Client: Which surface of the target does this binder cover?

Consultant: A glycine-rich loop with a methionine in it, a second short loop, and the neighboring helical faces, where hydrophobic and charged side chains mix. The target is a DUF6966 domain-containing protein from Xanthomonadaceae. All the structures and outcomes we discuss are computed, not measured in an assay.

Client: The target sequence is: MESMRELEEVLRRLVTLLSDPEAKQWRKRVEKYVGQIASGNVSGTSDFLAMYQGGMGSFLDLQGSSVDSHQELSSLRDRAYNLAREVVK

The starting 94-residue minibinder is: MDYSSVFKIISKLIRALPYKSDKYSPEFWELYDAVARSIDRKAFERAFKAKSKKERERIIVEAKLQMLQLRLYVNGYEPEEIEELTDELLKLLD

Computed backbone of the complex, before any changes:
């Protein structure tokens, strides 16, 4: 429950960060998963985790456009991953 | 050169590298994913402990450089070539 609420908060923050046109597909996916998680649909968390697969061109390959935005992206991406893994346990 | 300028140079280099997704096995891409997550994790941990804005910015530029190194490796660059390029980029941080 605590991890789930923290995950939702982190994902909402991630949505606001993904404002660039090149991030549009990722923002839409995260928005969908936040809505699922907020309504109690646990599949939203496992669907979010699938974004961390795929090699080059995947969500892990996404880069921030500035030092500050890249720092925030890296931090939120790492924190969201770990929280999502705790939630699906 | 300042950290923001070096960050942008690295970003341009990453964008210039082609994607070669058909060359490697699914197992290789699992390893790629794990390395990319590790880069995020280390950047977060180091940046959290940074004692100045300059130290934090350097840590983030270094994380970007590690992504470049990963992309160079996937594109078939030899370790010596990767080291040579990254040494040149690191000199710009001094």
């Amino acid at each position: 429950m605590e991890s789930m609420r923290e995950l939702e908060e982190v994902l909402r923050r991630l949505v606001t960060l993904l404002s660039d046109p090149e991030a549009k597909q990722w923002r839409k996916r995260v928005e969908k998963y936040v809505g699922q998680i907020a309504s109690g649909n646990v599949s939203g968390t496992s669907d979010f985790l699938a974004m961390y697969q795929g090699g080059m061109g995947s969500f892990l390959d996404l880069q921030g456009s500035s030092v500050d935005s890249h720092q925030e992206l890296s931090s939120l991406r790492d924190r969201a991953y770990n929280l999502a893994r705790e939630v699906v346990k | 050169m300042d950290y923001s300028s070096v960050f942008k140079i690295i970003s341009k280099l990453i964008r210039a590298l082609p994607y070669k997704s058909d060359k490697y096995s699914p197992e290789f891409w699992e390893l790629y994913d794990a390395v990319a997550r590790s880069i995020d994790r280390k950047a977060f941990e180091r940046a959290f402990k940074a004692k100045s804005k300059k130290e934090r910015e350097r840590i983030i530029v270094e994380a970007k450089l590690q992504m470049l190194q990963l992309r160079l490796y996937v594109n078939g660059y030899e370790p010596e070539e990767i080291e040579e390029l990254t040494d040149e980029l690191l000199k710009l941080l001094d």

How are variants compared?

Consultant: Each carries replacements in the binder and is judged against the reference, meaning the best design so far.

Client: Take p.Tyr32Phe. In binder helix 2, Tyr32 lies against target Gly55 and Met56 and hydrogen-bonds to Asp61. Is the predicted effect on affinity enhancing, neutral or detrimental?

Consultant: Strongly detrimental, with no reliable bound arrangement predicted. Phenylalanine keeps the ring but lacks the hydroxyl, so the bond to Asp61 probably matters.

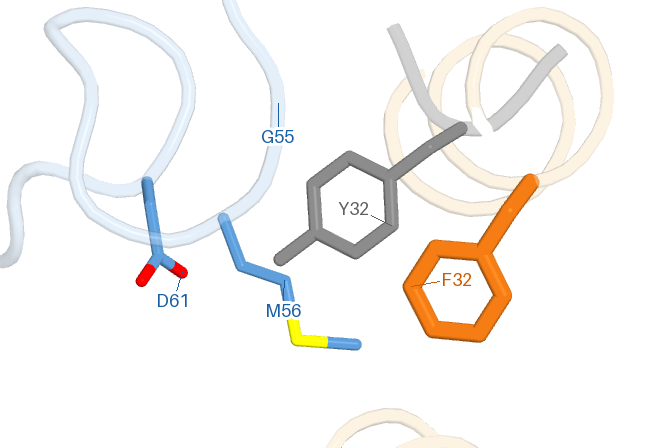
Binder p.Tyr32Phe, with the old side chain gray, the new one orange, and target Gly55, Met56 and Asp61 blue. These views use one predicted model apiece and draw its polar contacts as dashes; the text follows the consensus of the predictions, so the two can differ.

Client: The binder's loop residue Tyr19 touches target Met56 and Gly57. Is p.Tyr19Asp predicted to bind more strongly than the reference, or more weakly?

Consultant: More weakly. Aspartate keeps only the Gly57 contact, and its negative charge may be unwelcome near target Asp61.

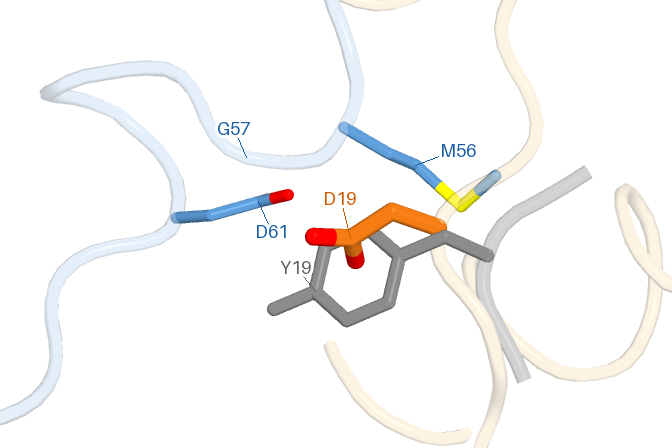
Binder p.Tyr19Asp beside target Met56, Gly57 and Asp61.

Client: In helix 2, Trp29 rests on target Gly55 and Met56. Does p.Trp29Asp make the modelled association less stable?

Consultant: No, it becomes more stable, and this variant is now the reference. Asp29 meets target Gly54 and Gly55, while binder Tyr24 picks up Met56. A short polar side chain may suit the exposed backbone of those glycines.

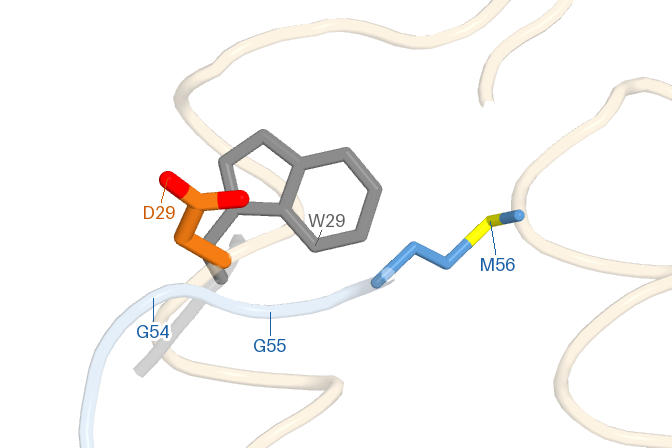
Binder p.Trp29Asp beside target Gly54, Gly55 and Met56.

Client: Further along that helix, Ala36 sits against target Leu60. How would you classify p.Ala36Leu?

Consultant: As very detrimental to predicted affinity. Leucine reaches both Leu60 and Asp61 of the target, but probably crowds a tight spot and puts a greasy group beside a charge.

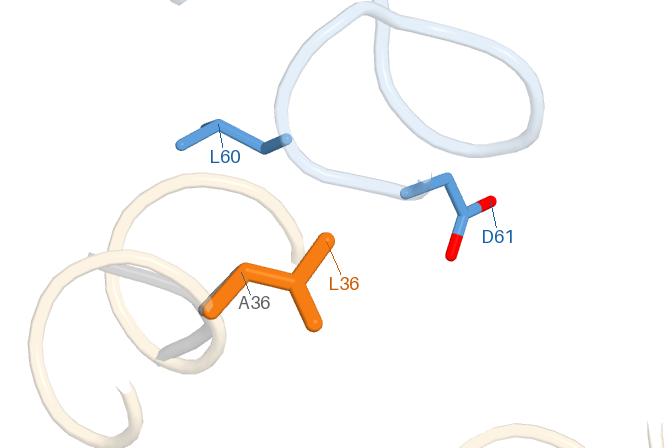
Binder p.Ala36Leu with target Leu60 and Asp61.

Client: Asp40, also in helix 2, hydrogen-bonds to target Ser74 and forms a salt bridge with Arg77. Is p.Asp40Lys a stronger binder or a weaker one?

Consultant: A far weaker one in the prediction, which cannot place it confidently. Reversing the charge likely turns attraction to Arg77 into repulsion.

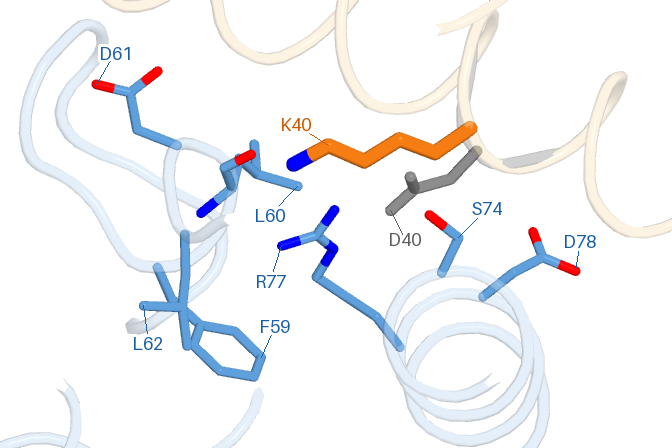
Binder p.Asp40Lys laid onto the reference's pose, near target Leu60, Ser74 and Arg77.

Client: Consider p.Tyr19Lys + p.Met67Lys + p.Val74Ala. Tyr19 now hydrogen-bonds to the backbone of target Met56 and Gly57. In helix 3, Met67 grazes target Leu60, Asp61 and Gln63, and Val74 grazes Met56. Is association less stable?

Consultant: No, predicted stability is about the same, so the reference stays. Lys19 bonds backbone to backbone with Gly57, and Ala74 touches Met56. Lys67 bonds to the Leu60 backbone but lies near positively charged target Arg77. Gains and losses may cancel.

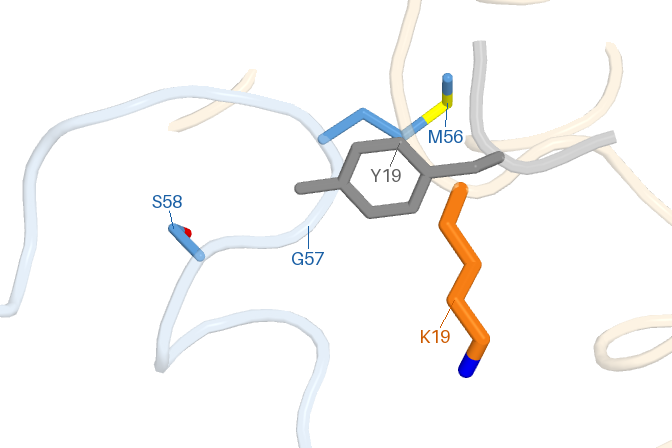
Binder p.Tyr19Lys with target Met56, Gly57 and Ser58.

Client: How do you classify p.Phe7Leu + p.Tyr19Phe + p.Ala47Met? Phe7 in helix 1 contacts target Ser66, Val67 and His70, Tyr19 meets Met56 and Gly57, and Ala47 in helix 2 brushes Gln71.

Consultant: Strongly detrimental by prediction, with no dependable pose. Losing the Phe7 ring could contribute, but the three effects cannot be separated.

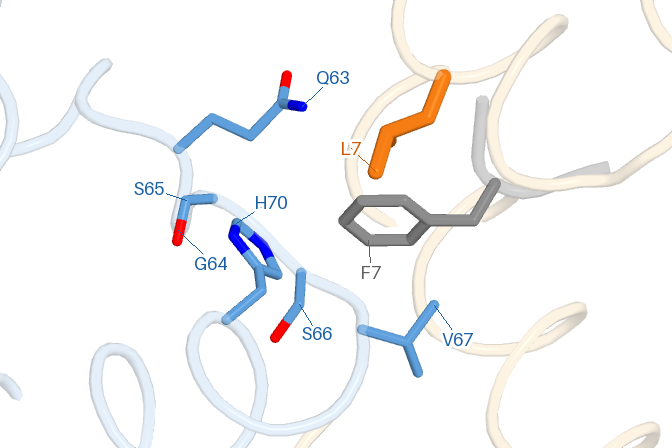
Binder p.Phe7Leu near target Ser66, Val67 and His70.

Client: Next is p.Phe7Val + p.Asp40Tyr + p.Phe44Ile. Phe7 covers that same patch, Asp40 pairs with target Ser74 and Arg77, and Phe44 in helix 2 touches Ser75. Stronger or weaker?

Consultant: Weaker, as modelled. Val7 retains only Ser66. Tyr40 hydrogen-bonds to target Gln63, Arg77 and the Leu60 backbone, while Ile44 meets Ser74, Ser75 and Asp78. These contacts may not repay the lost ring and salt bridge.

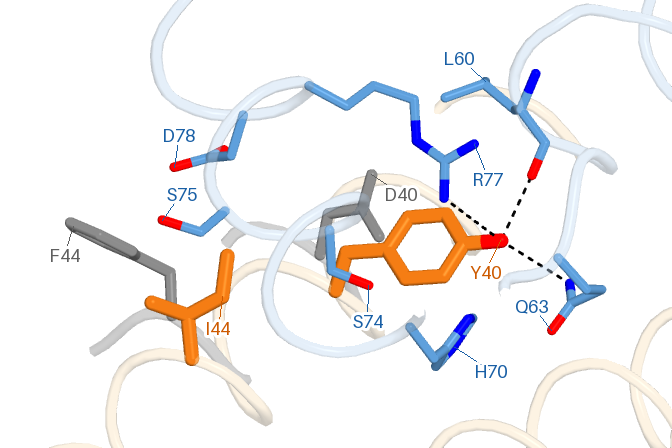
Binder p.Asp40Tyr + p.Phe44Ile among target Leu60, Gln63, Ser74, Ser75, Arg77 and Asp78.

Client: Does p.Tyr24Arg + p.Arg37Glu + p.Phe44Gly make association less stable? The loop's Tyr24 touches target Met56, Arg37 in helix 2 lies along Tyr52, Leu60 and Tyr81, and Phe44 meets Ser75.

Consultant: Yes, it is predicted to be much less stable, and no trustworthy complex emerges. Glutamate may not reproduce arginine's long packing surface, and glycine can loosen a helix, but no single replacement can be blamed.

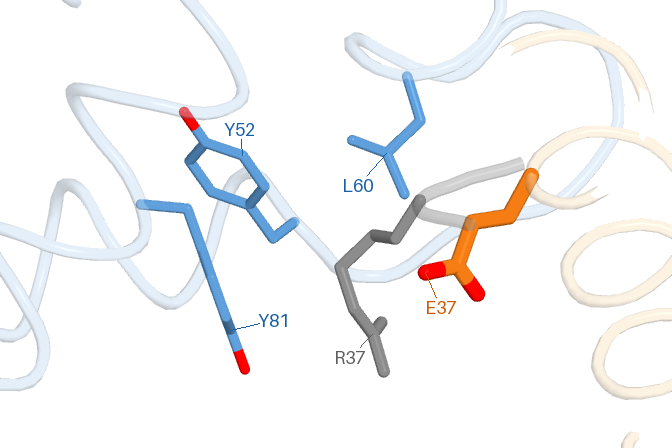
Binder p.Arg37Glu with target Tyr52, Leu60 and Tyr81.

Client: What about p.Phe7Arg alone, replacing the ring against target Ser66, Val67 and His70: enhancing, neutral or detrimental?

Consultant: Severely detrimental to computed affinity, leaving the binder's placement uncertain. This patch seems to prefer an aromatic ring, which also fits the variants containing leucine and valine there.

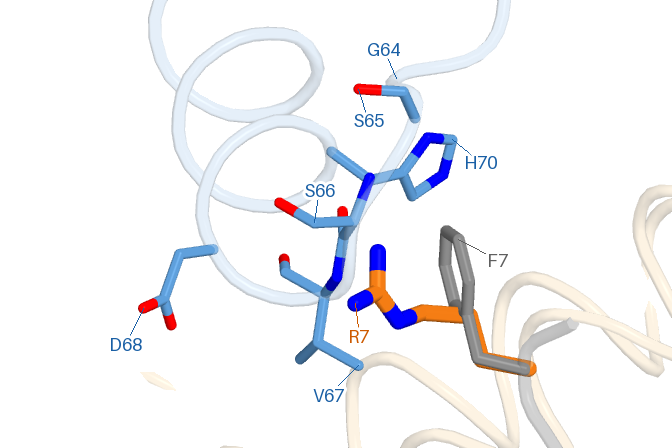
Binder p.Phe7Arg laid onto the reference's pose, near target Ser66, Val67 and His70.

Client: Asp29 sits against target Gly54 and Gly55. Does p.Asp29Leu give a stronger binder or a weaker one?

Consultant: A much weaker one is predicted, without a settled pose. Leucine offers nothing polar to the glycine backbone. The original tryptophan may have compensated through its flat ring and its reach to target Met56.

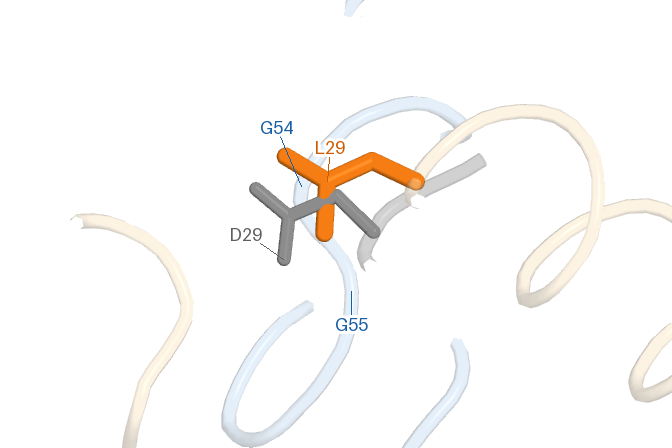
Binder p.Asp29Leu beside target Gly54 and Gly55.

Client: Take p.Tyr24Lys + p.Arg56Phe + p.Ile60Val. Tyr24 touches target Met56. In helix 3, Arg56 forms a salt bridge with target Asp68 and a hydrogen bond with Gln71, while Ile60 contacts Val67, His70 and Gln71. Is association less stable?

Consultant: No, modelled stability is about the same, and the reference stays. Lys24 has no lasting contact, Phe56 rests on Gln71, and Val60 keeps Val67 and Gln71. The Asp68 salt bridge therefore looks dispensable here.

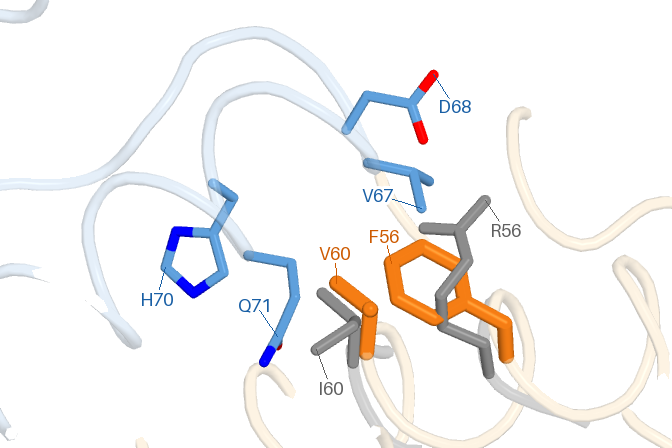
Binder p.Arg56Phe + p.Ile60Val with target Val67, Asp68, His70 and Gln71.

Client: Classify p.Asp33Ser + p.Phe44Asn + p.Arg71Phe. Asp33 in helix 2 touches target Gln53 and Leu60 and bonds to the backbone of Gly54 and Gly55. Phe44 meets target Ser75, and Arg71 in helix 3 touches Met56 and pairs with Asp61.

Consultant: Neutral in the prediction, so it is not carried forward. Ser33 bonds to the backbone of target Tyr52 and Gly55, Asn44 bonds to Ser74, and Phe71 keeps Met56. The new hydrogen bonds may offset the lost salt bridge.

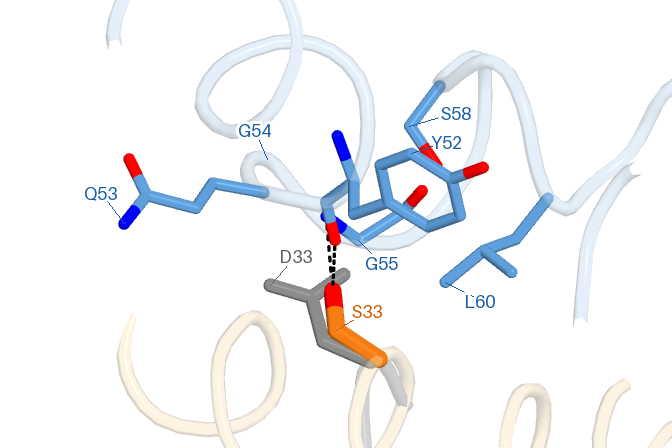
Binder p.Asp33Ser near target Tyr52, Gln53, Gly54, Gly55 and Leu60.

Client: Now p.Ile14Tyr + p.Ile60Phe + p.Val74Ala. Ile14 in helix 1 has no consistent target contact, Ile60 meets target Val67, His70 and Gln71, and Val74 skims Met56. Stronger or weaker?

Consultant: Stronger by prediction, and it becomes the reference. Tyr14 hydrogen-bonds to the side chain and backbone of target Asp61 and leans on Gln63. Phe60 covers target Gln71 and Ser74, and Ala74 touches Met56. Tyrosine's new bonds are a plausible cause, though the gain belongs to the three together.

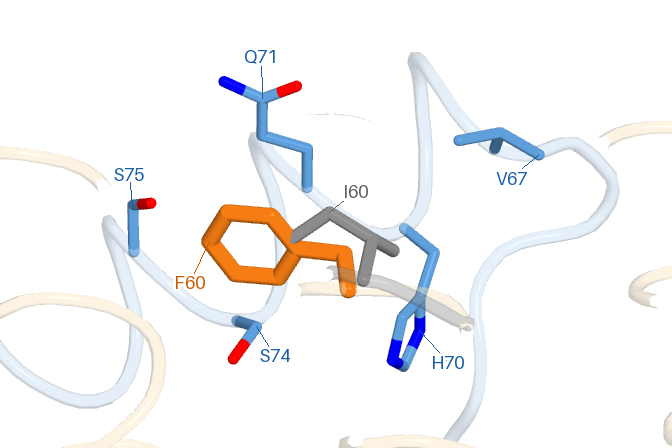
Binder p.Ile60Phe near target Val67, His70, Gln71 and Ser74.

Client: Does p.Asp40Gln + p.Phe60Leu + p.Lys64Thr make association less stable? Asp40 holds target Ser74 and Arg77, Phe60 covers Gln71 and Ser74, and Lys64 in helix 3 touches Gln63.

Consultant: Yes, computed stability falls sharply. Gln40 bonds to the backbone of target Leu60 instead, binder Leu60 keeps only Gln71, and Thr64 hardly reaches Gln63 and His70. Losing the Arg77 salt bridge is a likely contributor, consistent with the other Asp40 replacements.

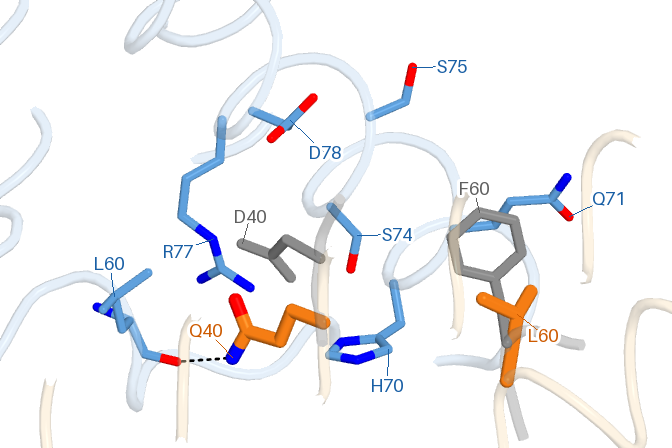
Binder p.Asp40Gln + p.Phe60Leu among target Leu60, Gln71, Ser74 and Arg77.

Client: Phe44 now just brushes target Ser75 and Asp78. Is p.Phe44Ile alone enhancing, neutral or detrimental?

Consultant: Neutral for predicted affinity, so Phe44 stays. Isoleucine settles against target Ser74, Ser75 and Asp78, but hydrophobic contact with such polar residues probably earns little.

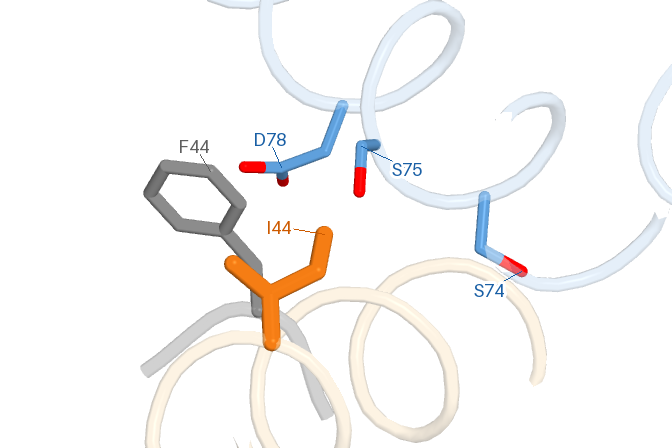
Binder p.Phe44Ile with target Ser74, Ser75 and Asp78.

Client: Lys64 lies against target Gln63. Is p.Lys64Leu a stronger binder or a weaker one?

Consultant: Neither; it is expected to bind equivalently, and the reference stays. Leucine keeps the Gln63 contact, suggesting that lysine contributes its carbon chain more than its charge.

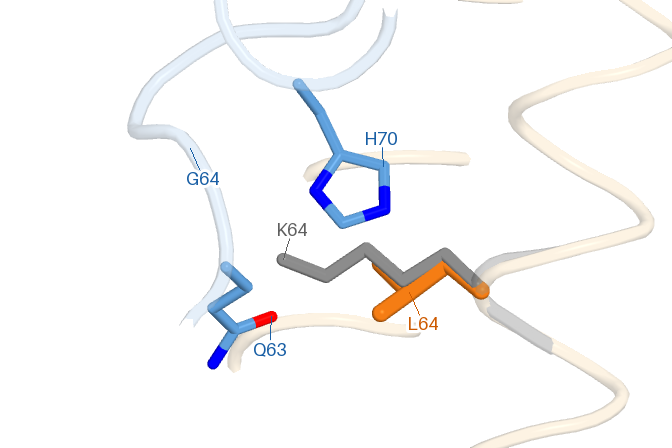
Binder p.Lys64Leu with target Gln63, Gly64 and His70.

Client: Which design is best overall?

Consultant: The one carrying p.Ile14Tyr + p.Trp29Asp + p.Ile60Phe + p.Val74Ala. It is predicted to bind far better than the start, with a confidently modelled interface. Its sequence is: MDYSSVFKIISKLYRALPYKSDKYSPEFDELYDAVARSIDRKAFERAFKAKSKKERERIFVEAKLQMLQLRLYANGYEPEEIEELTDELLKLLD

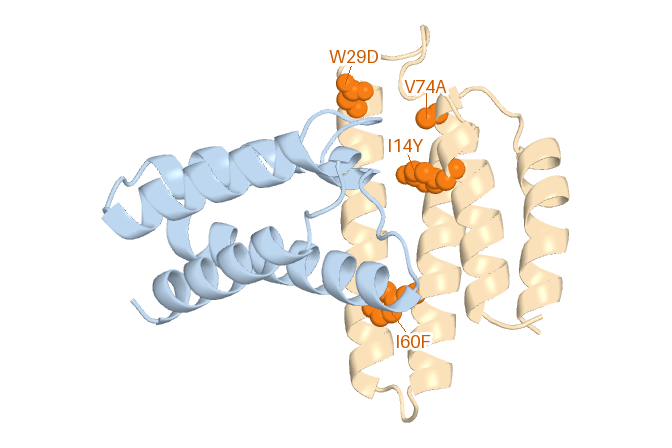
The final complex, with the target pale blue, the binder pale orange, and side chains that differ from the start as orange spheres.

Client: What does this target want from a binder?

Consultant: In binder helix 2, the predictions favor aspartate at 29 against the target's glycines, tyrosine at 32 bonding to Asp61, a small residue at 36 against Leu60, and aspartate at 40 facing Ser74 and Arg77. In helix 1, they favor phenylalanine at 7 over target Val67 and His70. Binder Tyr14, Phe60 and Ala74 are favored as a set, and Arg37 may be worth keeping, though it is never changed alone.

Binder positions 44 and 64 accept aliphatic side chains, and the salt bridges from 56 and 71 look replaceable in combination with other changes. The predictions argue against an acid at 19, a positive charge at 7 or 40, leucine at 29 or 36, and removing the hydroxyl at 32.